Scientist: The target is a DUF4336 domain-containing protein from Pseudomonadota, possibly just one domain of it.

Its sequence is: MGASLYDPINVYKCQGPDIGVVDGPFEYLTIAGVKLPLPFTTRMTVVRLSNDDLFVHSPIKFAATLAEELRNLGRIRHLVSPNQFHYAHIGEWSKVFPEAITWASPRVRQRALARHADVTFTRDLEIKPPEAWRQDIDQMLFPGGYFKEFIFFH

The starting minibinder, 65 residues long, is: MTKKELKEARKEVKKWVKSVRKKHAKNPENQRFIQEKYPSGETFVIKAKGLTDDEIADKILEILL

Predicted starting complex, target first:
């Protein structure tokens, strides 16, 4: 299976100074309560900012062992949805880290509401990086798509 | 996307790539681009070291499309 190539899951995998990825479990599409037999892989990116806050891009399913590992890296401060589709797990993380800021891309609030997701987005991503990470990360909203996707630079 | 729209998007992406790499030229070894792959929703870290601005722009578009 393609997903087995990403083992172990829930483990920080360094991609350079202050940046890494975490592979998550397989997930399945559910339609009307029925789980389809079409698994997809999950992955998030974690950046440690210069002030030791963590920028968590596309959070995967919450796991307590993963949360503890991230606490050893820095303060979980920014939970970021880079497009309208990535909202499912941000609520889980924000409940455990209520002081974390949840950052919405365009249309993700409406999509999350339509899907009855238990998530609250407290801030909105804008074209320019916010003061919270502009020293460490730049960003761009992809110019040509139907899908509003933010691309980040570290 | 039309071929014209794709060409314009690539030009804007390349312009942005060039801009951010120049702004952060002091740390060229550690430059990374972060994006999500459609349709899977996986994120990818693209390491800029050893790649031209064109190659990075192509990778960004390949992952998005």

Where does it sit?

Colleague: Along target strands and their neighbouring loops. The binder's first strand pairs with target F152 and H154, its second lies by target R43 and T45, and its helices cover target M140, F142 and F153. All the structures and changes in binding here are predictions, not measurements.

Scientist: What does T43→S do in the binder's second strand?

Colleague: It scores above the start and becomes the best design so far. Serine keeps the hydrogen bond to target T45, pairs backbones with target R43 and hydrogen-bonds to target H57, which threonine only rests against. Shedding the methyl group may let the strand settle closer.

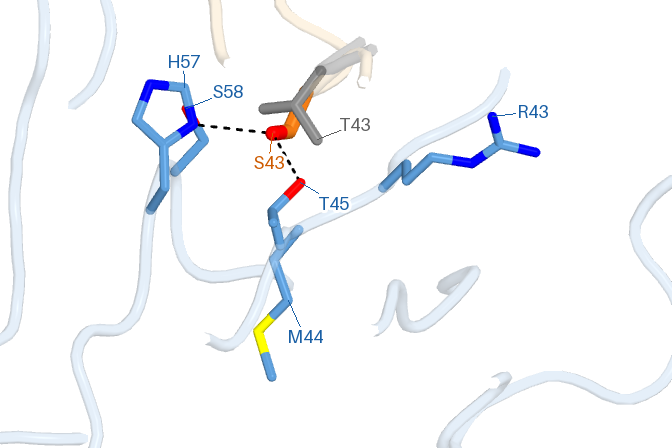
Binder T43→S, with the old side chain gray, the new one orange, and target R43, T45 and H57 blue. In every panel, a dashed line is a polar contact in that particular model; the discussion ignores those that don't recur across predictions.

Scientist: And P39→K + L61→M, in a loop and the second helix?

Colleague: The pair scores above the serine design and is carried forward. Lysine reaches target F85, where proline has no stable contact, and methionine takes over leucine's contact with target F142. Either replacement could be responsible.

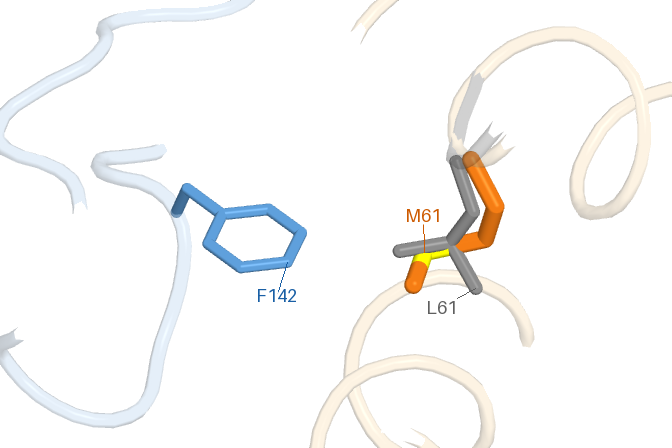
Binder L61→M beside target F142.

Scientist: What about N30→Y + I34→F, in a loop and the first strand?

Colleague: That scores far below the best design so far, and the binder cannot be placed reliably. Beforehand, N30 touches target P17, while I34 nestles among target I19, T45 and H57. Aromatic rings may be too bulky at one or both places.

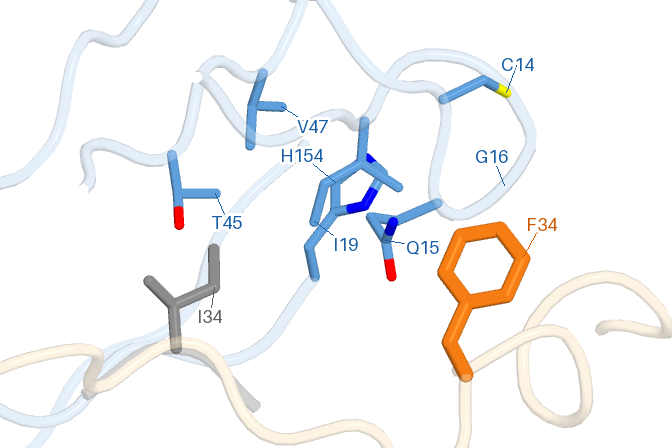
Binder I34→F, laid onto the earlier pose, near target I19, T45 and V47.

Scientist: How does Q35→Y fare in the first strand?

Colleague: It scores about level, so glutamine stays. Glutamine lies against target I151, whereas tyrosine only grazes target H57, E149 and I151, apparently adding little.

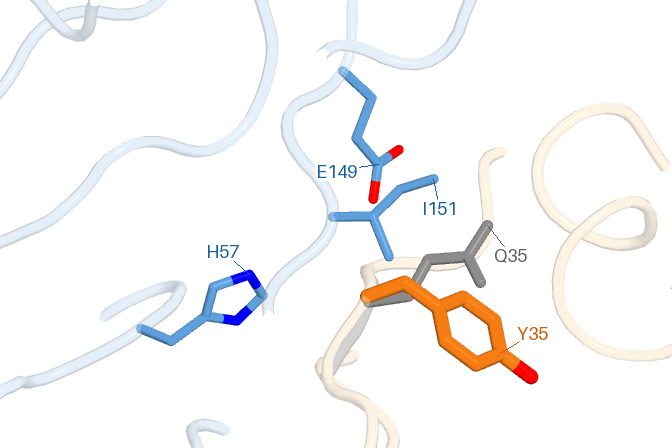
Binder Q35→Y with target H57, E149 and I151.

Scientist: And Q35→R + E42→D, which also alters the loop between the strands?

Colleague: This variant scores below the best design so far. Arginine gains a salt bridge to target E149. The shorter aspartate hydrogen-bonds to the target backbone but loses glutamate's salt bridge to target R43. The trade may be a poor one, though the two effects can't be separated.

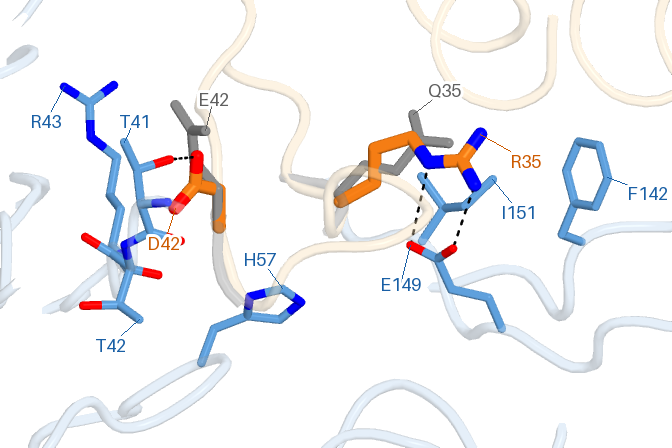
Binder Q35→R + E42→D with target T41, R43, E149 and I151.

Scientist: What happens with L64→K in the second helix?

Colleague: Lysine scores below leucine. Leucine touches target F142, F147 and E149; lysine keeps F142 and forms a salt bridge with E149, but loses F147. A charge pair seems not to repay the lost hydrophobic cover.

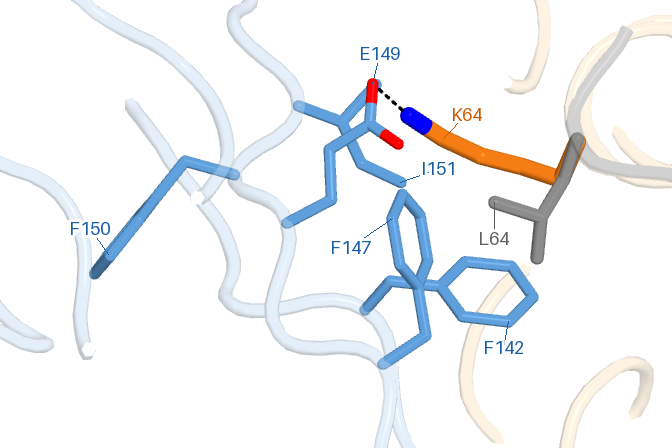
Binder L64→K with target F142, F147 and E149.

Scientist: And V13→I + K23→R, both in the first helix?

Colleague: They score about even with the best design so far and aren't kept. Isoleucine adds target M140 to valine's contacts with target F142 and P143, and arginine preserves the salt bridge to target D138. The chemistry is much the same.

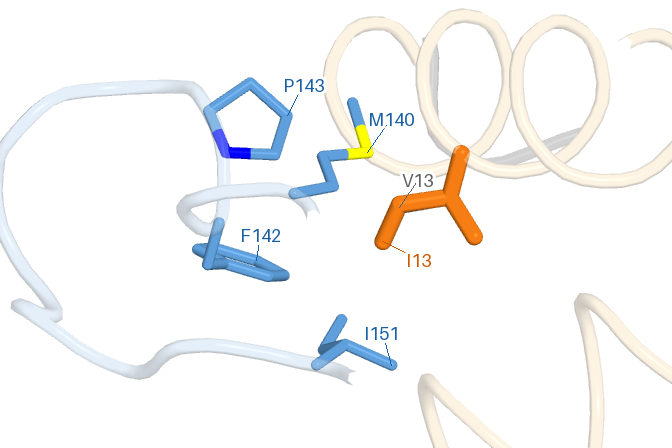
Binder V13→I with target M140, F142 and P143.

Scientist: Back in the second strand, what does S43→A do?

Colleague: It scores below serine. Backbone pairing with target R43 survives, but the hydrogen bonds to target T45 and H57 go. That suggests the hydroxyl matters as well as small size.

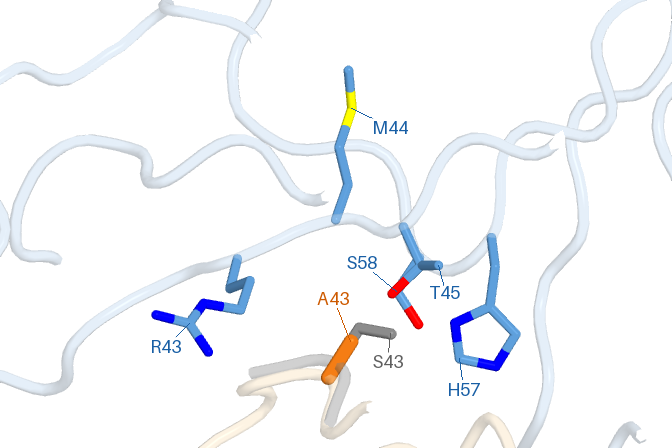
Binder S43→A with target R43, T45 and H57.

Scientist: And F33→L in the first strand?

Colleague: Leucine scores far below phenylalanine, with no dependable placement of the binder. The original ring lies against target F153. Since leucine is hydrophobic too, the ring's size and flat face are probably what count.

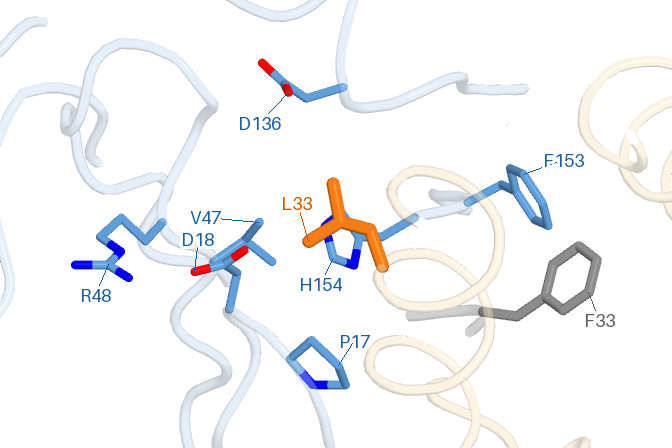
Binder F33→L, laid onto the earlier pose, near target F153 and H154.

Scientist: What about M1→F at the binder's N-terminus?

Colleague: That scores below the best design so far. Both side chains touch target F142 and F147, and the ring exchanges target Y146 for G144. So small a shift doesn't clearly explain the drop.

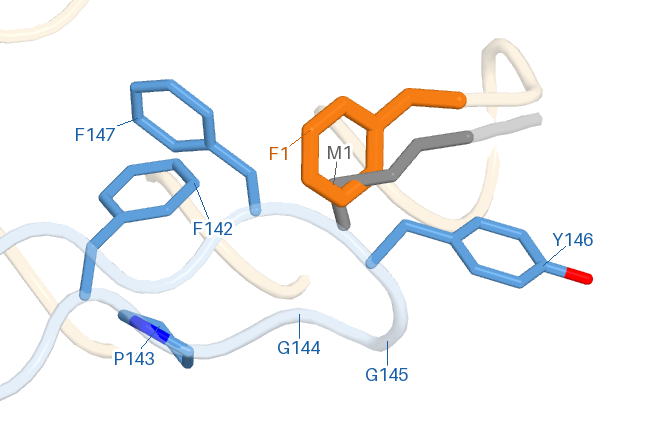
Binder M1→F with target F142, G144, Y146 and F147.

Scientist: And R21→S in the first helix?

Colleague: The score is essentially unchanged, and arginine stays. It only brushes target F153, and serine makes no lasting contact, so this position looks peripheral.

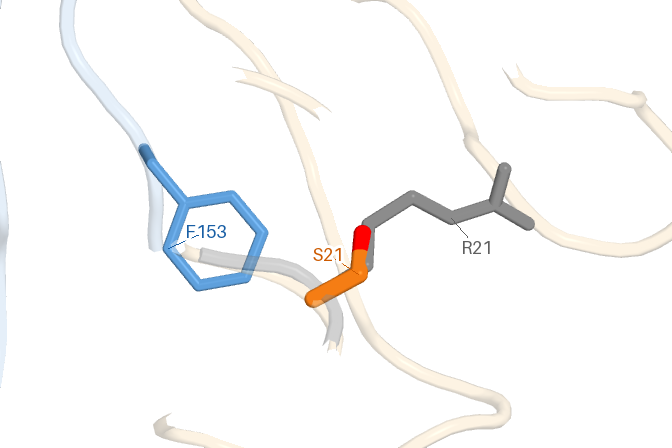
Binder R21→S near target F153.

Scientist: How does S43→Q compare?

Colleague: Glutamine scores below serine. It merely skims target R43, losing the backbone pairing and the hydrogen bonds to target T45 and H57. Binder G41 and E42 lose hydrogen bonds too, as though the longer side chain pushes this segment away.

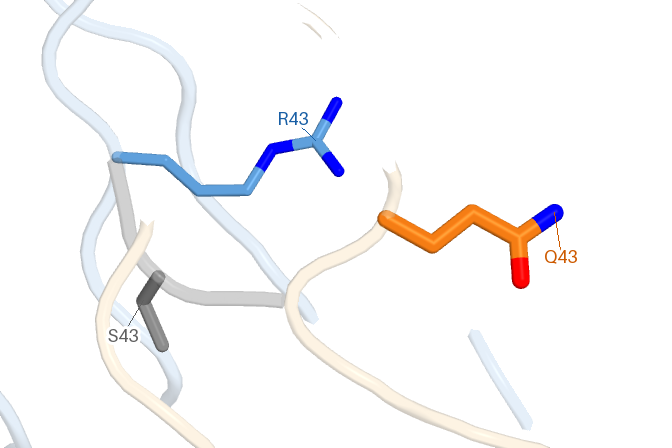
Binder S43→Q near target R43, with the old binder laid onto the new pose.

Scientist: What about two loop replacements, M1→Y + Q31→M?

Colleague: Together they score far below the best design so far. Tyrosine keeps the old contacts and adds hydrogen bonds to the backbone of target Y146 and F147, while binder M31 touches target F153 as glutamine does. These contacts don't account for the fall.

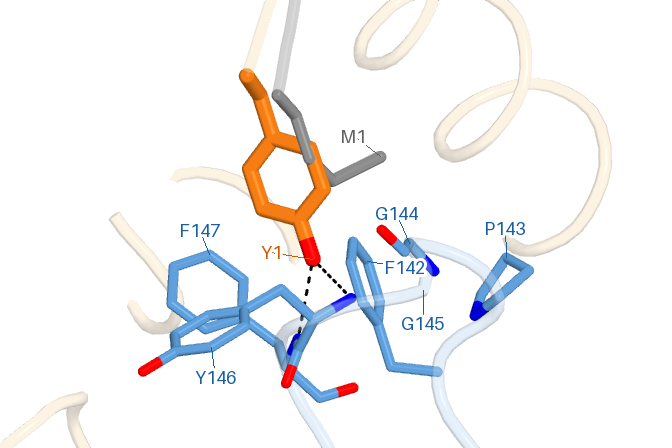
Binder M1→Y with target F142, Y146 and F147.

Scientist: And S43→R?

Colleague: Arginine scores far below serine. It reaches target H86 with a hydrogen bond, but gives up those to target T45 and H57, along with the backbone pairing. Its bulk, and perhaps its positive charge beside target R43, seem ill suited here.

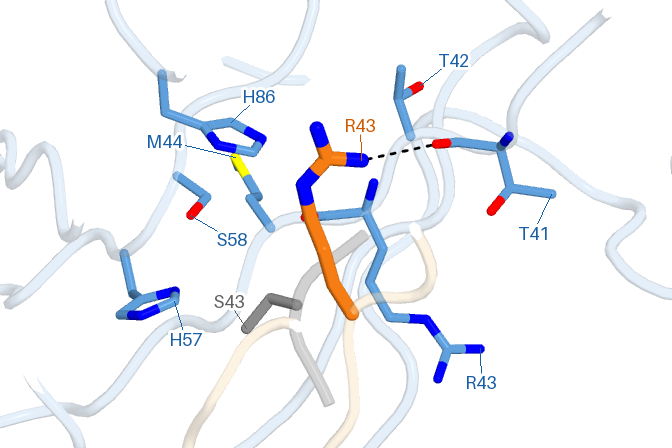
Binder S43→R with target R43, H57 and H86.

Scientist: What does Q35→V do in the first strand?

Colleague: Valine scores above glutamine and joins the best design so far. Both touch target I151, but valine is nonpolar and its branched shape favors strands, which may explain a gain that tyrosine doesn't bring. Binder W16 also recovers a hydrogen bond to the backbone of target Q139.

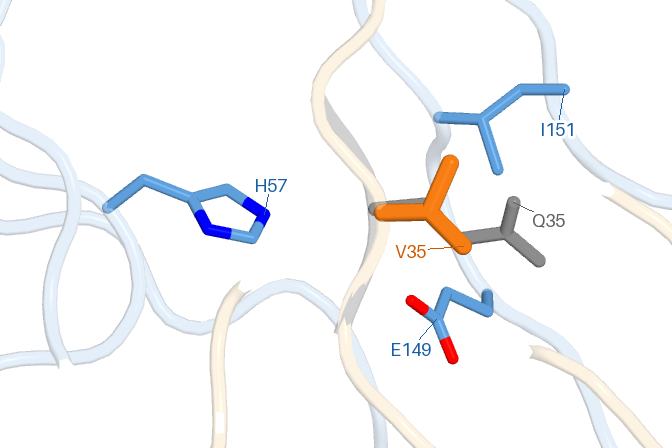
Binder Q35→V with target H57, E149 and I151.

Scientist: And A9→Q + E42→R, in the first helix and the loop between the strands?

Colleague: This pair scores below the valine design. Glutamine touches target F142 and P143 just as alanine does. Arginine keeps the hydrogen bond to target T41 but puts a like charge beside target R43 in place of a salt bridge. That is a plausible cost, though glutamine may contribute.

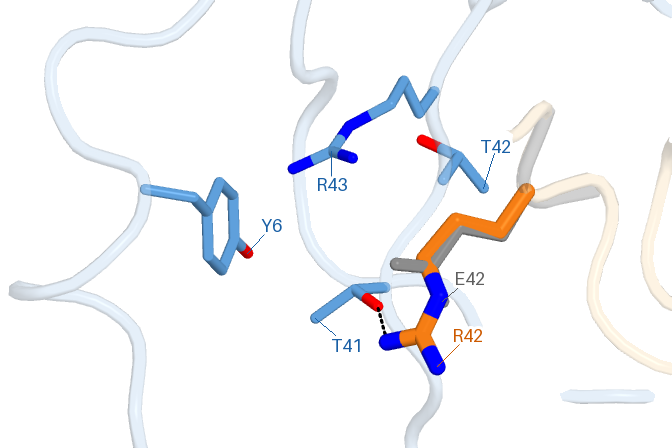
Binder E42→R with target T41, T42 and R43.

Scientist: What about W16→V + V45→I, in the first helix and second strand?

Colleague: The variant scores far below the best design so far. Tryptophan spans target Q139, M140, I151, F152 and F153, whereas valine reaches only M140 and cannot make the hydrogen bond to Q139. Isoleucine keeps its position's contacts and adds target Q15. Losing the large ring is the likelier cause, though it isn't isolated.

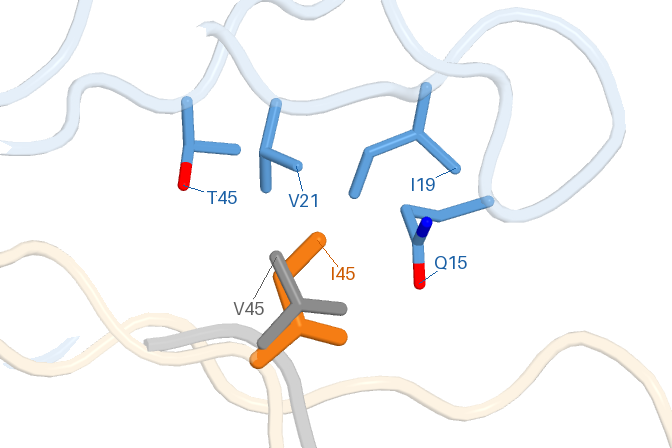
Binder V45→I with target Q15, I19, V21 and T45.

Scientist: And N27→K + Y38→P, both in loops?

Colleague: They score far above the best design so far, and both are kept. Neither residue at binder position 27 holds a contact. Tyrosine rests on target F147, while proline only skims target N83, F85, F147 and E149. The contacts offer little explanation. Proline may stiffen its loop, and binder H24 regains a hydrogen bond to target D138, but neither replacement can take sole credit.

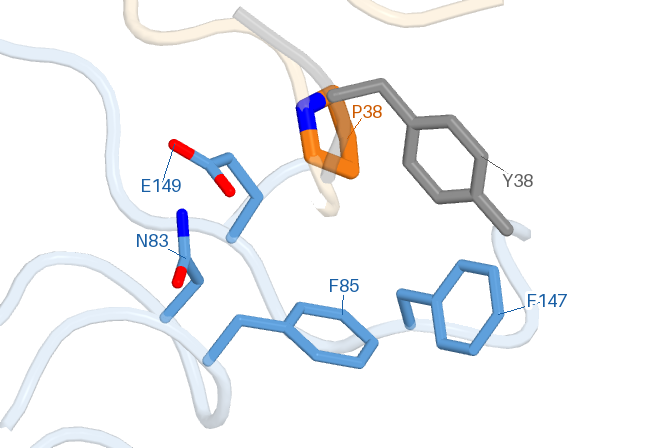
Binder Y38→P with target N83, F85, F147 and E149.

Scientist: Which design is best overall?

Colleague: The one carrying N27→K + Q35→V + Y38→P + P39→K + T43→S + L61→M. It scores far above the start, and its interface is predicted with confidence.

Its sequence is: MTKKELKEARKEVKKWVKSVRKKHAKKPENQRFIVEKPKSGESFVIKAKGLTDDEIADKIMEILL

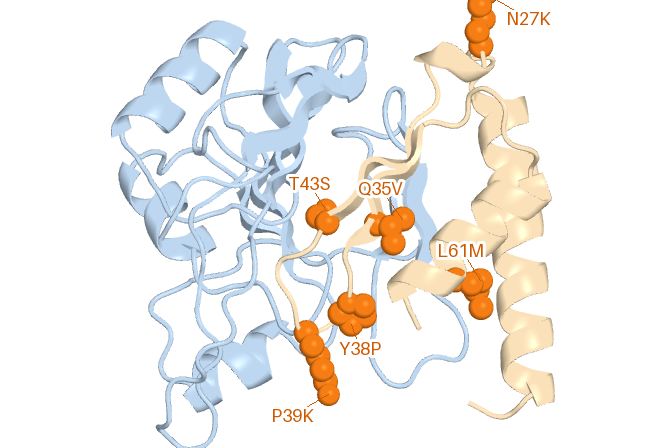
The final complex, with the target pale blue, the binder pale orange and side chains that differ from the start as orange spheres.

Scientist: So what does this target want from a binder?

Colleague: The predictions favor a paired strand with aromatic F33 against target F153, I34 by target I19, and compact, nonpolar V35 on target I151. They favor hydrophobic cover from the helices, with L64 over target F142 and probably a large ring at binder position 16. At binder position 43 they prefer serine, small and hydroxyl-bearing, although its side-chain hydrogen bonds don't persist in the final model. Binder K27 with P38, and K39 with M61, are supported only as pairs.

They disfavor bulk at binder position 43, leucine at 33, lysine at 64 and an aromatic residue at 1. Less certainly, they disfavor enlarging binder I34 or replacing binder E42. An added salt bridge or hydrogen bond is no guarantee of better predicted binding, especially when it costs hydrophobic contact or backbone pairing.